User: The target is L-malyl-CoA/beta-methylmalyl-CoA lyase (citE1) from Haloarcula marismortui: MTRLCRTFQTAPAAIPNDNSAKFLVSGLTSKGFQAPDWLVPDIEDGTAPSMKDEAVDNIIEHIPDHADDFAGDILPRVEWAYDDANARERGIEQVTRLAEAVGEELDGFVFPKVGRLDDVRDAAGVIADAERDAGLPEGTLEMAIILETAPGRSDLREICQYATDSRLSGLVFGPVDYTAELGGRTLDGERPRWDGLLEALSNETSAADIVAIGGPFDQLFHERAGVTYYNAEGYADQVAYEATIGIDGSWSLHPKQTEQANRIHMPTVEEMERDLHKIESFNEAKREGTGAVVVDGQMVDEATYKNFANTVKTVRAIDETHPAQTEAYYDDDLLARARDVELIFG

The starting nanobody, numbered sequentially along its chain, is: QVQLVESGGGMVQPGGSLRLSCAASGFTFSSYEMSWVRRAPGKGPEWVSTISSSGGSTSYADSVKGRFTISRDNAKNTLYLQMNSLKPEDTALYYCARVFKTYYSGTLRYSMDVWGQGTQVTVSS

Predicted complex (target, then binder):
Amino acid sequence: MTRLCRTFQTAPAAIPNDNSAKFLVSGLTSKGFQAPDWLVPDIEDGTAPSMKDEAVDNIIEHIPDHADDFAGDILPRVEWAYDDANARERGIEQVTRLAEAVGEELDGFVFPKVGRLDDVRDAAGVIADAERDAGLPEGTLEMAIILETAPGRSDLREICQYATDSRLSGLVFGPVDYTAELGGRTLDGERPRWDGLLEALSNETSAADIVAIGGPFDQLFHERAGVTYYNAEGYADQVAYEATIGIDGSWSLHPKQTEQANRIHMPTVEEMERDLHKIESFNEAKREGTGAVVVDGQMVDEATYKNFANTVKTVRAIDETHPAQTEAYYDDDLLARARDVELIFG
Amino acid sequence: QVQLVESGGGMVQPGGSLRLSCAASGFTFSSYEMSWVRRAPGKGPEWVSTISSSGGSTSYADSVKGRFTISRDNAKNTLYLQMNSLKPEDTALYYCARVFKTYYSGTLRYSMDVWGQGTQVTVSS
Repeated sequence: MTRLCRTFQTAPAAIPNDNSAKFLVSGLTSKGFQAPDWLVPDIEDGTAPSMKDEAVDNIIEHIPDHADDFAGDILPRVEWAYDDANARERGIEQVTRLAEAVGEELDGFVFPKVGRLDDVRDAAGVIADAERDAGLPEGTLEMAIILETAPGRSDLREICQYATDSRLSGLVFGPVDYTAELGGRTLDGERPRWDGLLEALSNETSAADIVAIGGPFDQLFHERAGVTYYNAEGYADQVAYEATIGIDGSWSLHPKQTEQANRIHMPTVEEMERDLHKIESFNEAKREGTGAVVVDGQMVDEATYKNFANTVKTVRAIDETHPAQTEAYYDDDLLARARDVELIFG
Repeated sequence: QVQLVESGGGMVQPGGSLRLSCAASGFTFSSYEMSWVRRAPGKGPEWVSTISSSGGSTSYADSVKGRFTISRDNAKNTLYLQMNSLKPEDTALYYCARVFKTYYSGTLRYSMDVWGQGTQVTVSS
């Protein structure tokens, strides 16, 4: 079963500001289409080295106040690196502290810079030990990893196969660290898109029934005399590409990006009307004893029916978590049909 | 509704002064750094000045240092730009912008996520 994650929004858990938890709290109190499916309080690259302890303190202080009102999932990104024992030690301490203090409010953890399968198993073991020490039921806390190392890429299939019966529920692409590890360069301001990796990620995560999340959008900073321009149109183009190749969610650095990605990852009104019509027509034909039917020039059988059912399942998953979003996006009649239609196959 | 509204622009002779204001609404003004950005005819945006959320720290583009002063009044939700010794090259549409910061790949990045409509400043004889 595919887990809902249209958006993976990182927010620094501490910043150099009188209100150091400003971005964390902004994420936890997000509303409407700016509410991410996954909020990622960031202890790792989003928080300055001198503020990592404060980042943990901020998560512990603020999560209990907001978790009941936050509809999505909360998965802090801890420190980790397959080739850095000090980063791994700090990550272990962070998971242990967070699980003990707020483990009942968290949904899991995100591990950056993972290596081969054995390193992924080690990270999962850190969570398992923290659950046990905190008195949490086994499997309470899930794991997502950032695929951003050469060893991690090499073991992509094995890592996804491991996920079939484990706490690993998602893989996130980290293009900047990945490019740097391969010794890649930016020439003439152009960065590699890594489309082949994204296609492999979509394939292997789909085979394991876990989520794939695209990397952050960082090619659209335009600097002109001290002004950095955020390019909303470029982000929308990246998210649309990710959706068309079967990536389940997109990385967001800001509520505006979250709103864009949430909307793009929803089935359109046209897609929903099309797929509901085919499902409804097939269900009627099935009740009348007809085994397959042609709808709008397409044969609908069990295999193609499942494609149409996925649209409805996606809308139902969003609707269960964020009914205000689906009620704003679809008209009442269309949404009622999506809620009510019987899914015979799928 | 998050909104920024600039005012105080106009025509002035070289050497003159103007004071721009920016009224903020729909967000906690005192929690955000704020910037002035200008756009001269036929050119892209140019950063002018930034002020910290408390007002305790300011920075300026080299082209305006010593002539322009950014300030804020958090009780009134208002950002200001005092412009003295104006030159023809200061002619531009001046925007108030809210600054946001993100951390990505170990780098603190700044950008402007909310802009006003701008106020025109024209410096000519």

Model: Every structure and binding outcome here is computed, not measured.

User: The first candidate mutates the binder's CDR3, G to N at position 106 and R to Y at position 109. How does it fare?

Model: It does just as poorly by the score, so the starting design remains the current lead. Neither is placed reliably on the target, leaving no contacts to compare.

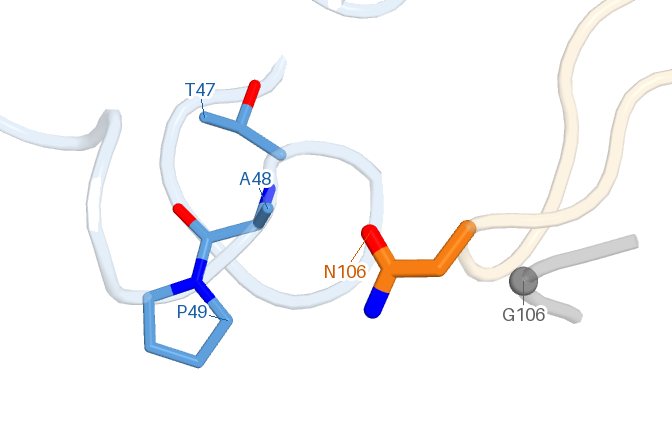
G to N at position 106 near target T47, A48 and P49, with the old binder overlaid on the new pose (old side chain gray, new orange, target blue). In every panel, a dashed line is a polar contact in that particular model; the text follows the consensus of the predictions, so the two can differ.

User: What about V to G at position 99, Y to W at position 104 and S to G at position 111?

Model: This candidate is far more likely to bind, by the model, and becomes the current lead. A credible pose emerges, with the broad ring of binder W104 against target P216, D218 and L253. Binder G111 grazes target F221 and T228, while G99 makes no lasting contact. The glycines may let CDR3 bend differently, but no mutation can be credited alone.

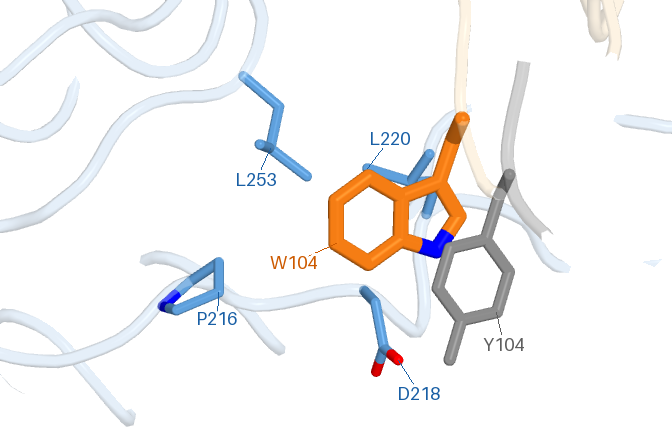
Y to W at position 104 beside target P216, D218 and L253, with the old binder overlaid on the new pose.

User: And K to E at position 101, T to V at position 102 and S to R at position 105?

Model: The result is far superior by the score, and all three carry forward. Where binder K101 only brushed target F23 and H254, E101 forms a salt bridge with target K22 and a backbone hydrogen bond to H254. Binder R105 pairs with target D45, which serine did not engage. V102, like threonine, rests against target L220 and H254. Complementary charges plausibly contribute.

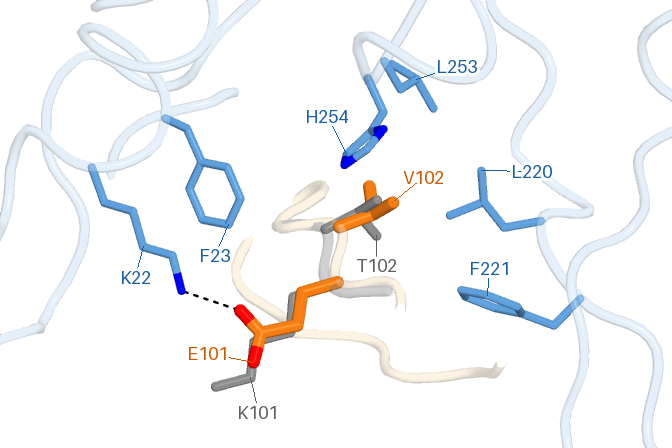
T to V at position 102 and K to E at position 101, near target K22, L220 and H254.

User: What comes of S to Y at position 53, E to T at position 101 and W to Y at position 104?

Model: The score is about level, so the current lead stays. Binder T101 gives up the salt bridge to target K22, while Y53, in CDR2, newly leans on that lysine and hydrogen-bonds to target N19. Y104 keeps tryptophan's packing partners. Gains and losses may cancel.

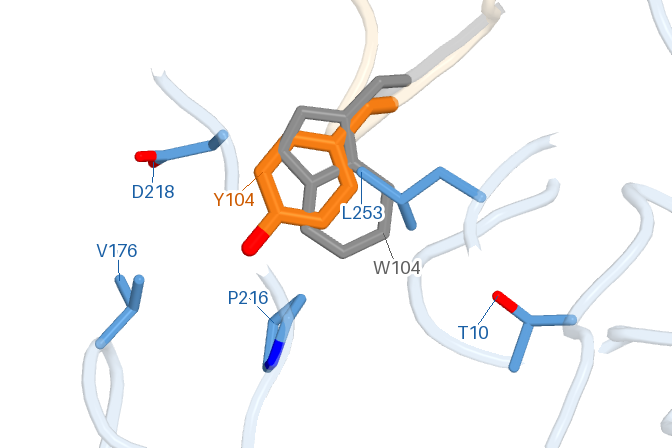
W to Y at position 104, near target P216, D218 and L253.

User: How about L to Y at position 108 alone?

Model: Binding is about as likely, by the model, and the mutation is not kept. Leucine lay against target F23; tyrosine meets target I15 and hydrogen-bonds to the P16 backbone. Binder E33 also pairs with target K22, yet the new contacts bring no clear benefit.

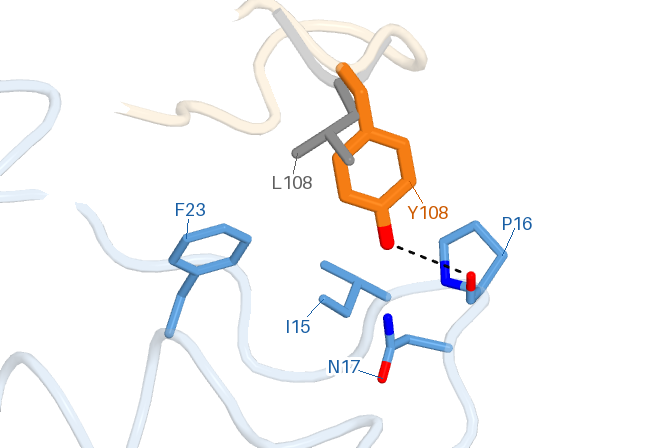
L to Y at position 108, near target I15, P16 and F23.

User: And Y to W at position 32, in CDR1?

Model: It roughly ties by the score, leaving the current lead in place. Neither ring holds a contact with the target here, although binder V102 gains packing with target L253, and binder D113 with target K256.

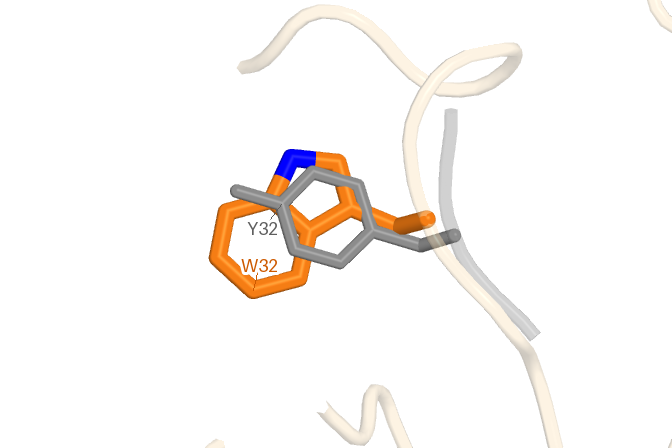
Y to W at position 32, with no target residue close enough to draw.

User: What happens with T to Y at position 50, E to T at position 101 and L to Y at position 108?

Model: This combination is superior by the score and becomes the current lead. Binder Y108 leaves target F23 to cover I15 and P16, hydrogen-bonding to the P16 backbone. T101 loses the salt bridge to target K22, but binder E33 takes it up, and binder W104 gains a hydrogen bond to target D218. Position 50 has no stable contact either way. Since Y108 alone made little difference, the gain may depend on the other mutations.

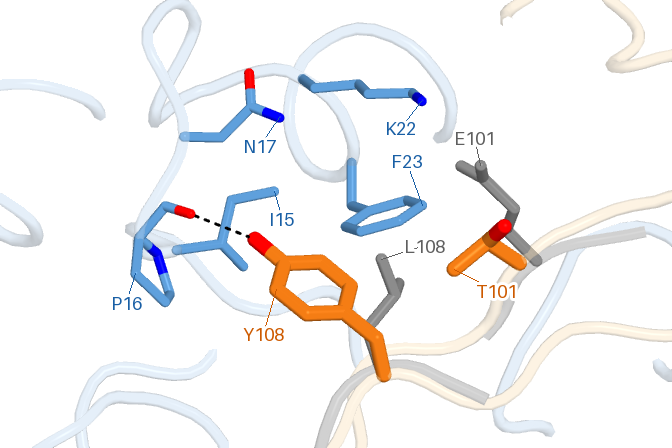
L to Y at position 108 and E to T at position 101, near target I15, P16, K22 and F23.

User: Next is Y to T at position 50, W to Y at position 104 and Y to L at position 108. What is the effect?

Model: By the model it is less likely to bind, so it is dropped. Binder L108 returns to target F23, abandoning I15 and P16. Y104 still meets target D218 and L253 but loses P216 and the hydrogen bond to D218. Either loss could matter.

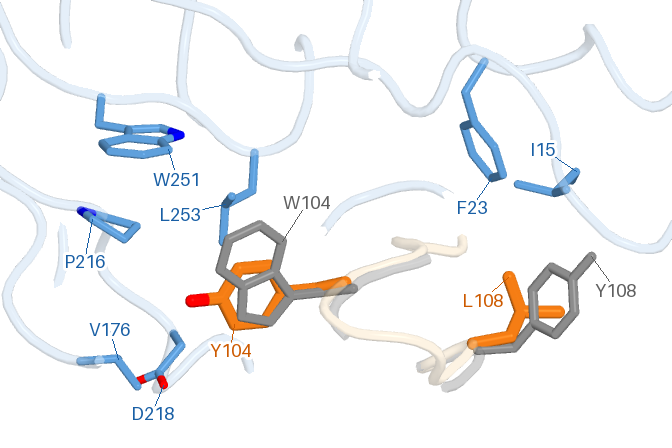
W to Y at position 104 and Y to L at position 108, near target I15, F23, D218 and L253.

User: What does S to Q at position 31 do?

Model: The score hardly moves, and the current lead stands. The longer CDR1 side chain just reaches T29 on a target helix, while binder Y110 and D113 lose contacts with target T228 and K256, respectively.

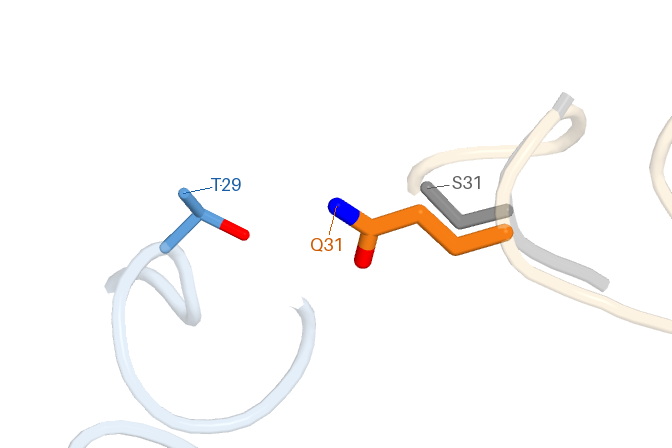
S to Q at position 31, near target T29.

User: And S to E at position 53, T to Y at position 101 and W to Y at position 104?

Model: That candidate is inferior by the score and is set aside. Binder E53 gains a salt bridge to target K22, and binder R105 to target D177. Y101, despite its size, only skims target F23 and H254, as threonine did. Y104 again loses target P216 and the D218 hydrogen bond, but the contacts do not settle which mutation is responsible.

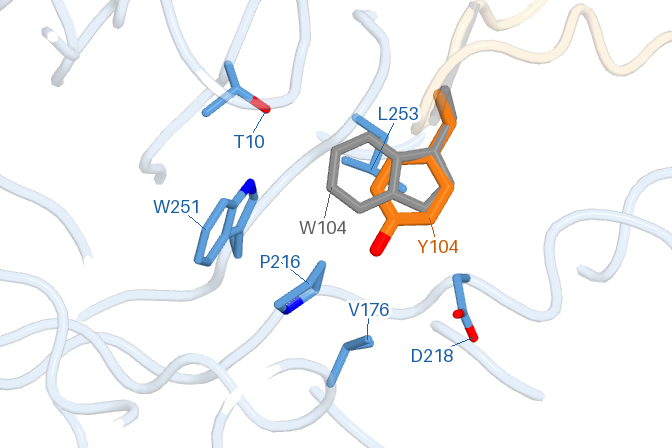
W to Y at position 104, among target P216, D218, W251 and L253.

User: How about Y to T at position 50, V to I at position 102 and W to Y at position 104?

Model: Binding is less likely, by the model, so none is kept. The bulkier I102 finds only valine's partners, target L220 and H254. Y104 sheds the same contacts as before, and binder E33 parts from target K22. These losses may go uncompensated.

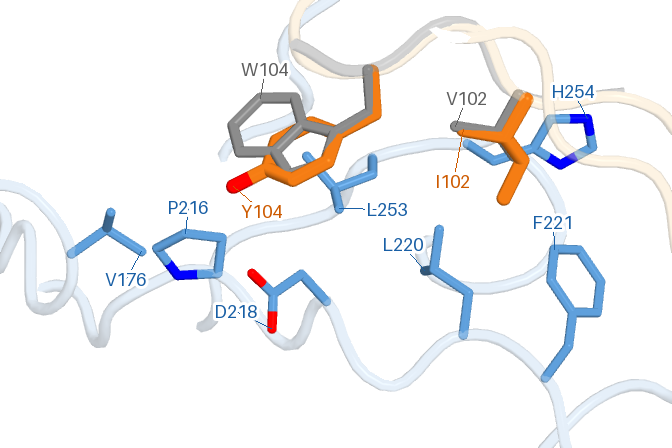
W to Y at position 104 and V to I at position 102, near target D218, L220, L253 and H254.

User: What of S to R at position 31 with T to H at position 107?

Model: By the score it is on a par with the current lead, which stays. Unlike serine, R31 hydrogen-bonds to target S26 and T29, while position 107 remains unengaged. Binder E33 and D113 lose contacts with target K22 and K256, respectively, perhaps offsetting that gain.

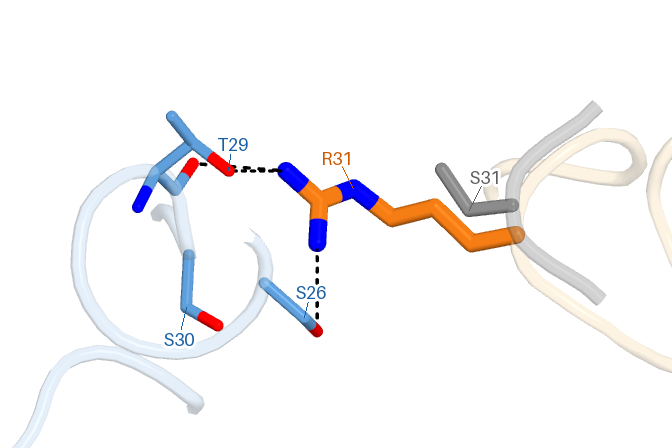
S to R at position 31, near target S26, T29 and S30.

User: And S to Q at position 31, Y to W at position 32 and W to Y at position 104?

Model: Together they make binding more likely, by the model, and this becomes the current lead. Binder Q31 gains a hydrogen bond to target T29. W32 trades tyrosine's hydrogen bond to target Q34 for packing against H254 and K256. Y104 retains only its packing with target D218 and L253. Each CDR1 mutation was neutral alone on an earlier lead, so they may cooperate, though the effect of Y104 is not separated.

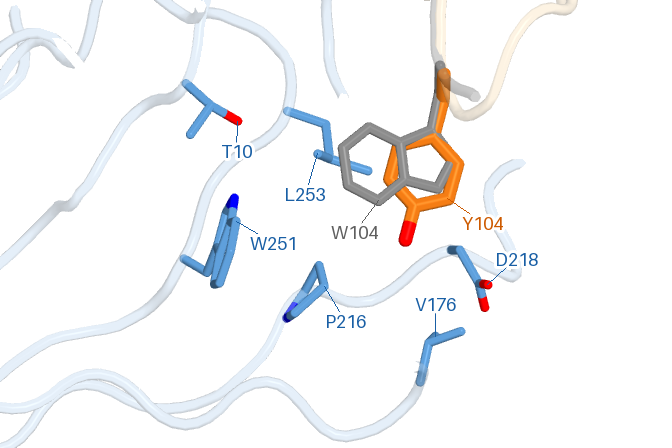
W to Y at position 104, beside target V176, P216, D218 and L253.

User: What follows from W to Y at position 32 and S to E at position 53?

Model: The candidate is slightly inferior by the score and is not adopted. Binder E53 turns a faint contact with target K22 into a salt bridge. However, Y32 leaves target H254 and K256 and merely grazes Q34, and binder Q31 loses its hydrogen bond to target T29. This suggests that W32 helps position its neighbor.

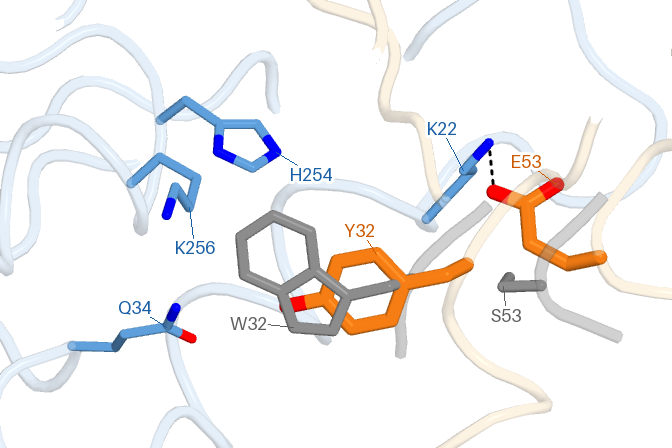
W to Y at position 32 and S to E at position 53, near target K22, Q34, H254 and K256.

User: How does Q to S at position 31, W to Y at position 32 and S to Y at position 59 compare?

Model: It is less likely to bind, by the model, so the current lead holds. CDR1 loses both its hydrogen bond to target T29 and its packing with H254 and K256, a likely cause. In CDR2, Y59 engages the target no more than serine did.

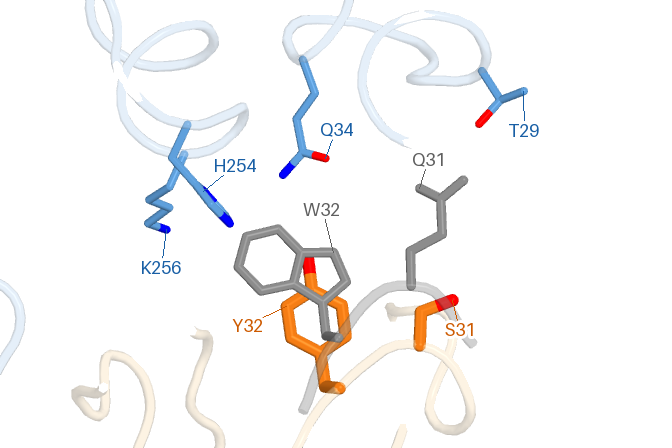
W to Y at position 32 and Q to S at position 31, near target T29, H254 and K256.

User: And Y to F at position 108?

Model: The two are comparable by the score, and tyrosine stays. Phenylalanine still covers target I15 and P16 but lacks the hydroxyl for bonding to the P16 backbone, so that bond appears dispensable.

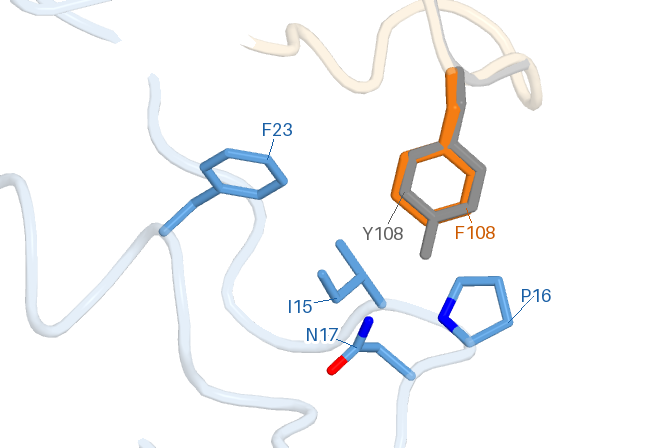
Y to F at position 108, near target I15, P16 and N17.

User: What about Q to R at position 31, P to R at position 45 and S to E at position 53?

Model: This candidate is superior by the score and takes over as the current lead. Where glutamine bonded to target T29, the long, donor-rich R31 hydrogen-bonds to S26, T29 and S30. Binder E53 forms a salt bridge with target K22, which serine only brushed. In the framework, R45 exchanges proline's packing against target V227 for glancing contacts with A225, V227 and Y229. The polar gains plausibly help, but none is isolated.

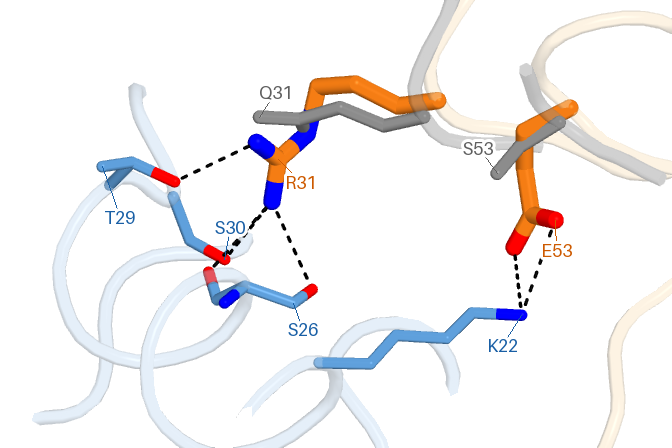
Q to R at position 31 and S to E at position 53, near target K22, S26, T29 and S30.

User: Which design is best overall?

Model: That last candidate, which is far superior to the start by the score and has a confidently predicted interface: QVQLVESGGGMVQPGGSLRLSCAASGFTFSRWEMSWVRRAPGKGREWVSYISESGGSTSYADSVKGRFTISRDNAKNTLYLQMNSLKPEDTALYYCARGFTVYYRGTYRYGMDVWGQGTQVTVSS

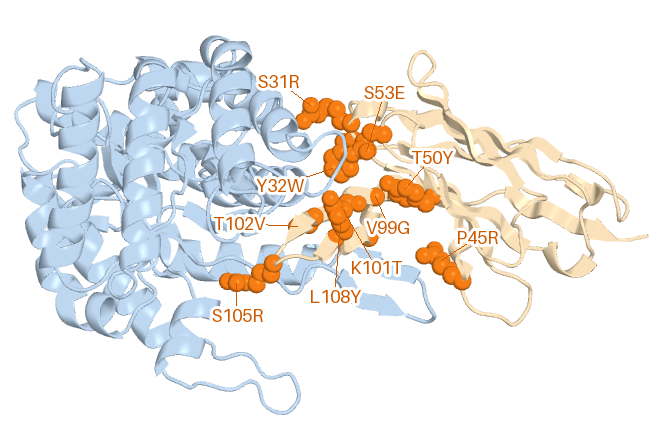
The final complex, with the target pale blue, the binder pale orange and side chains that differ from the start as orange spheres.

User: What does this target want from a binder?

Model: The predictions favor an aromatic, hydrophobic CDR3. Binder F100 lies against target F221, Y230, H254 and K256, and binder Y103 against target P12, I15, P16 and F23. Binder M112 pairs its backbone with the target strand at T228 and Y230, and binder R109, D113 and W115 add further contacts. These are all starting residues, so their roles are inferred from the structure.

Among mutated binder positions, the favored set is valine at 102 against target L220 and H254, tyrosine or tryptophan at 104 against D218 and L253, and tyrosine or phenylalanine at 108 over I15 and P16. Around these, the predictions favor arginine at 105 for target D45 and D177, an acidic residue near target K22, and a long hydrogen-bond donor at 31 together with tryptophan at 32.

They argue against shrinking those CDR1 residues together, or replacing W104 with tyrosine while also giving up Y50 or Y108, though that evidence comes from combined mutations. They also caution against trusting an added salt bridge or hydrogen bond by itself, since several appear without any predicted gain in binding.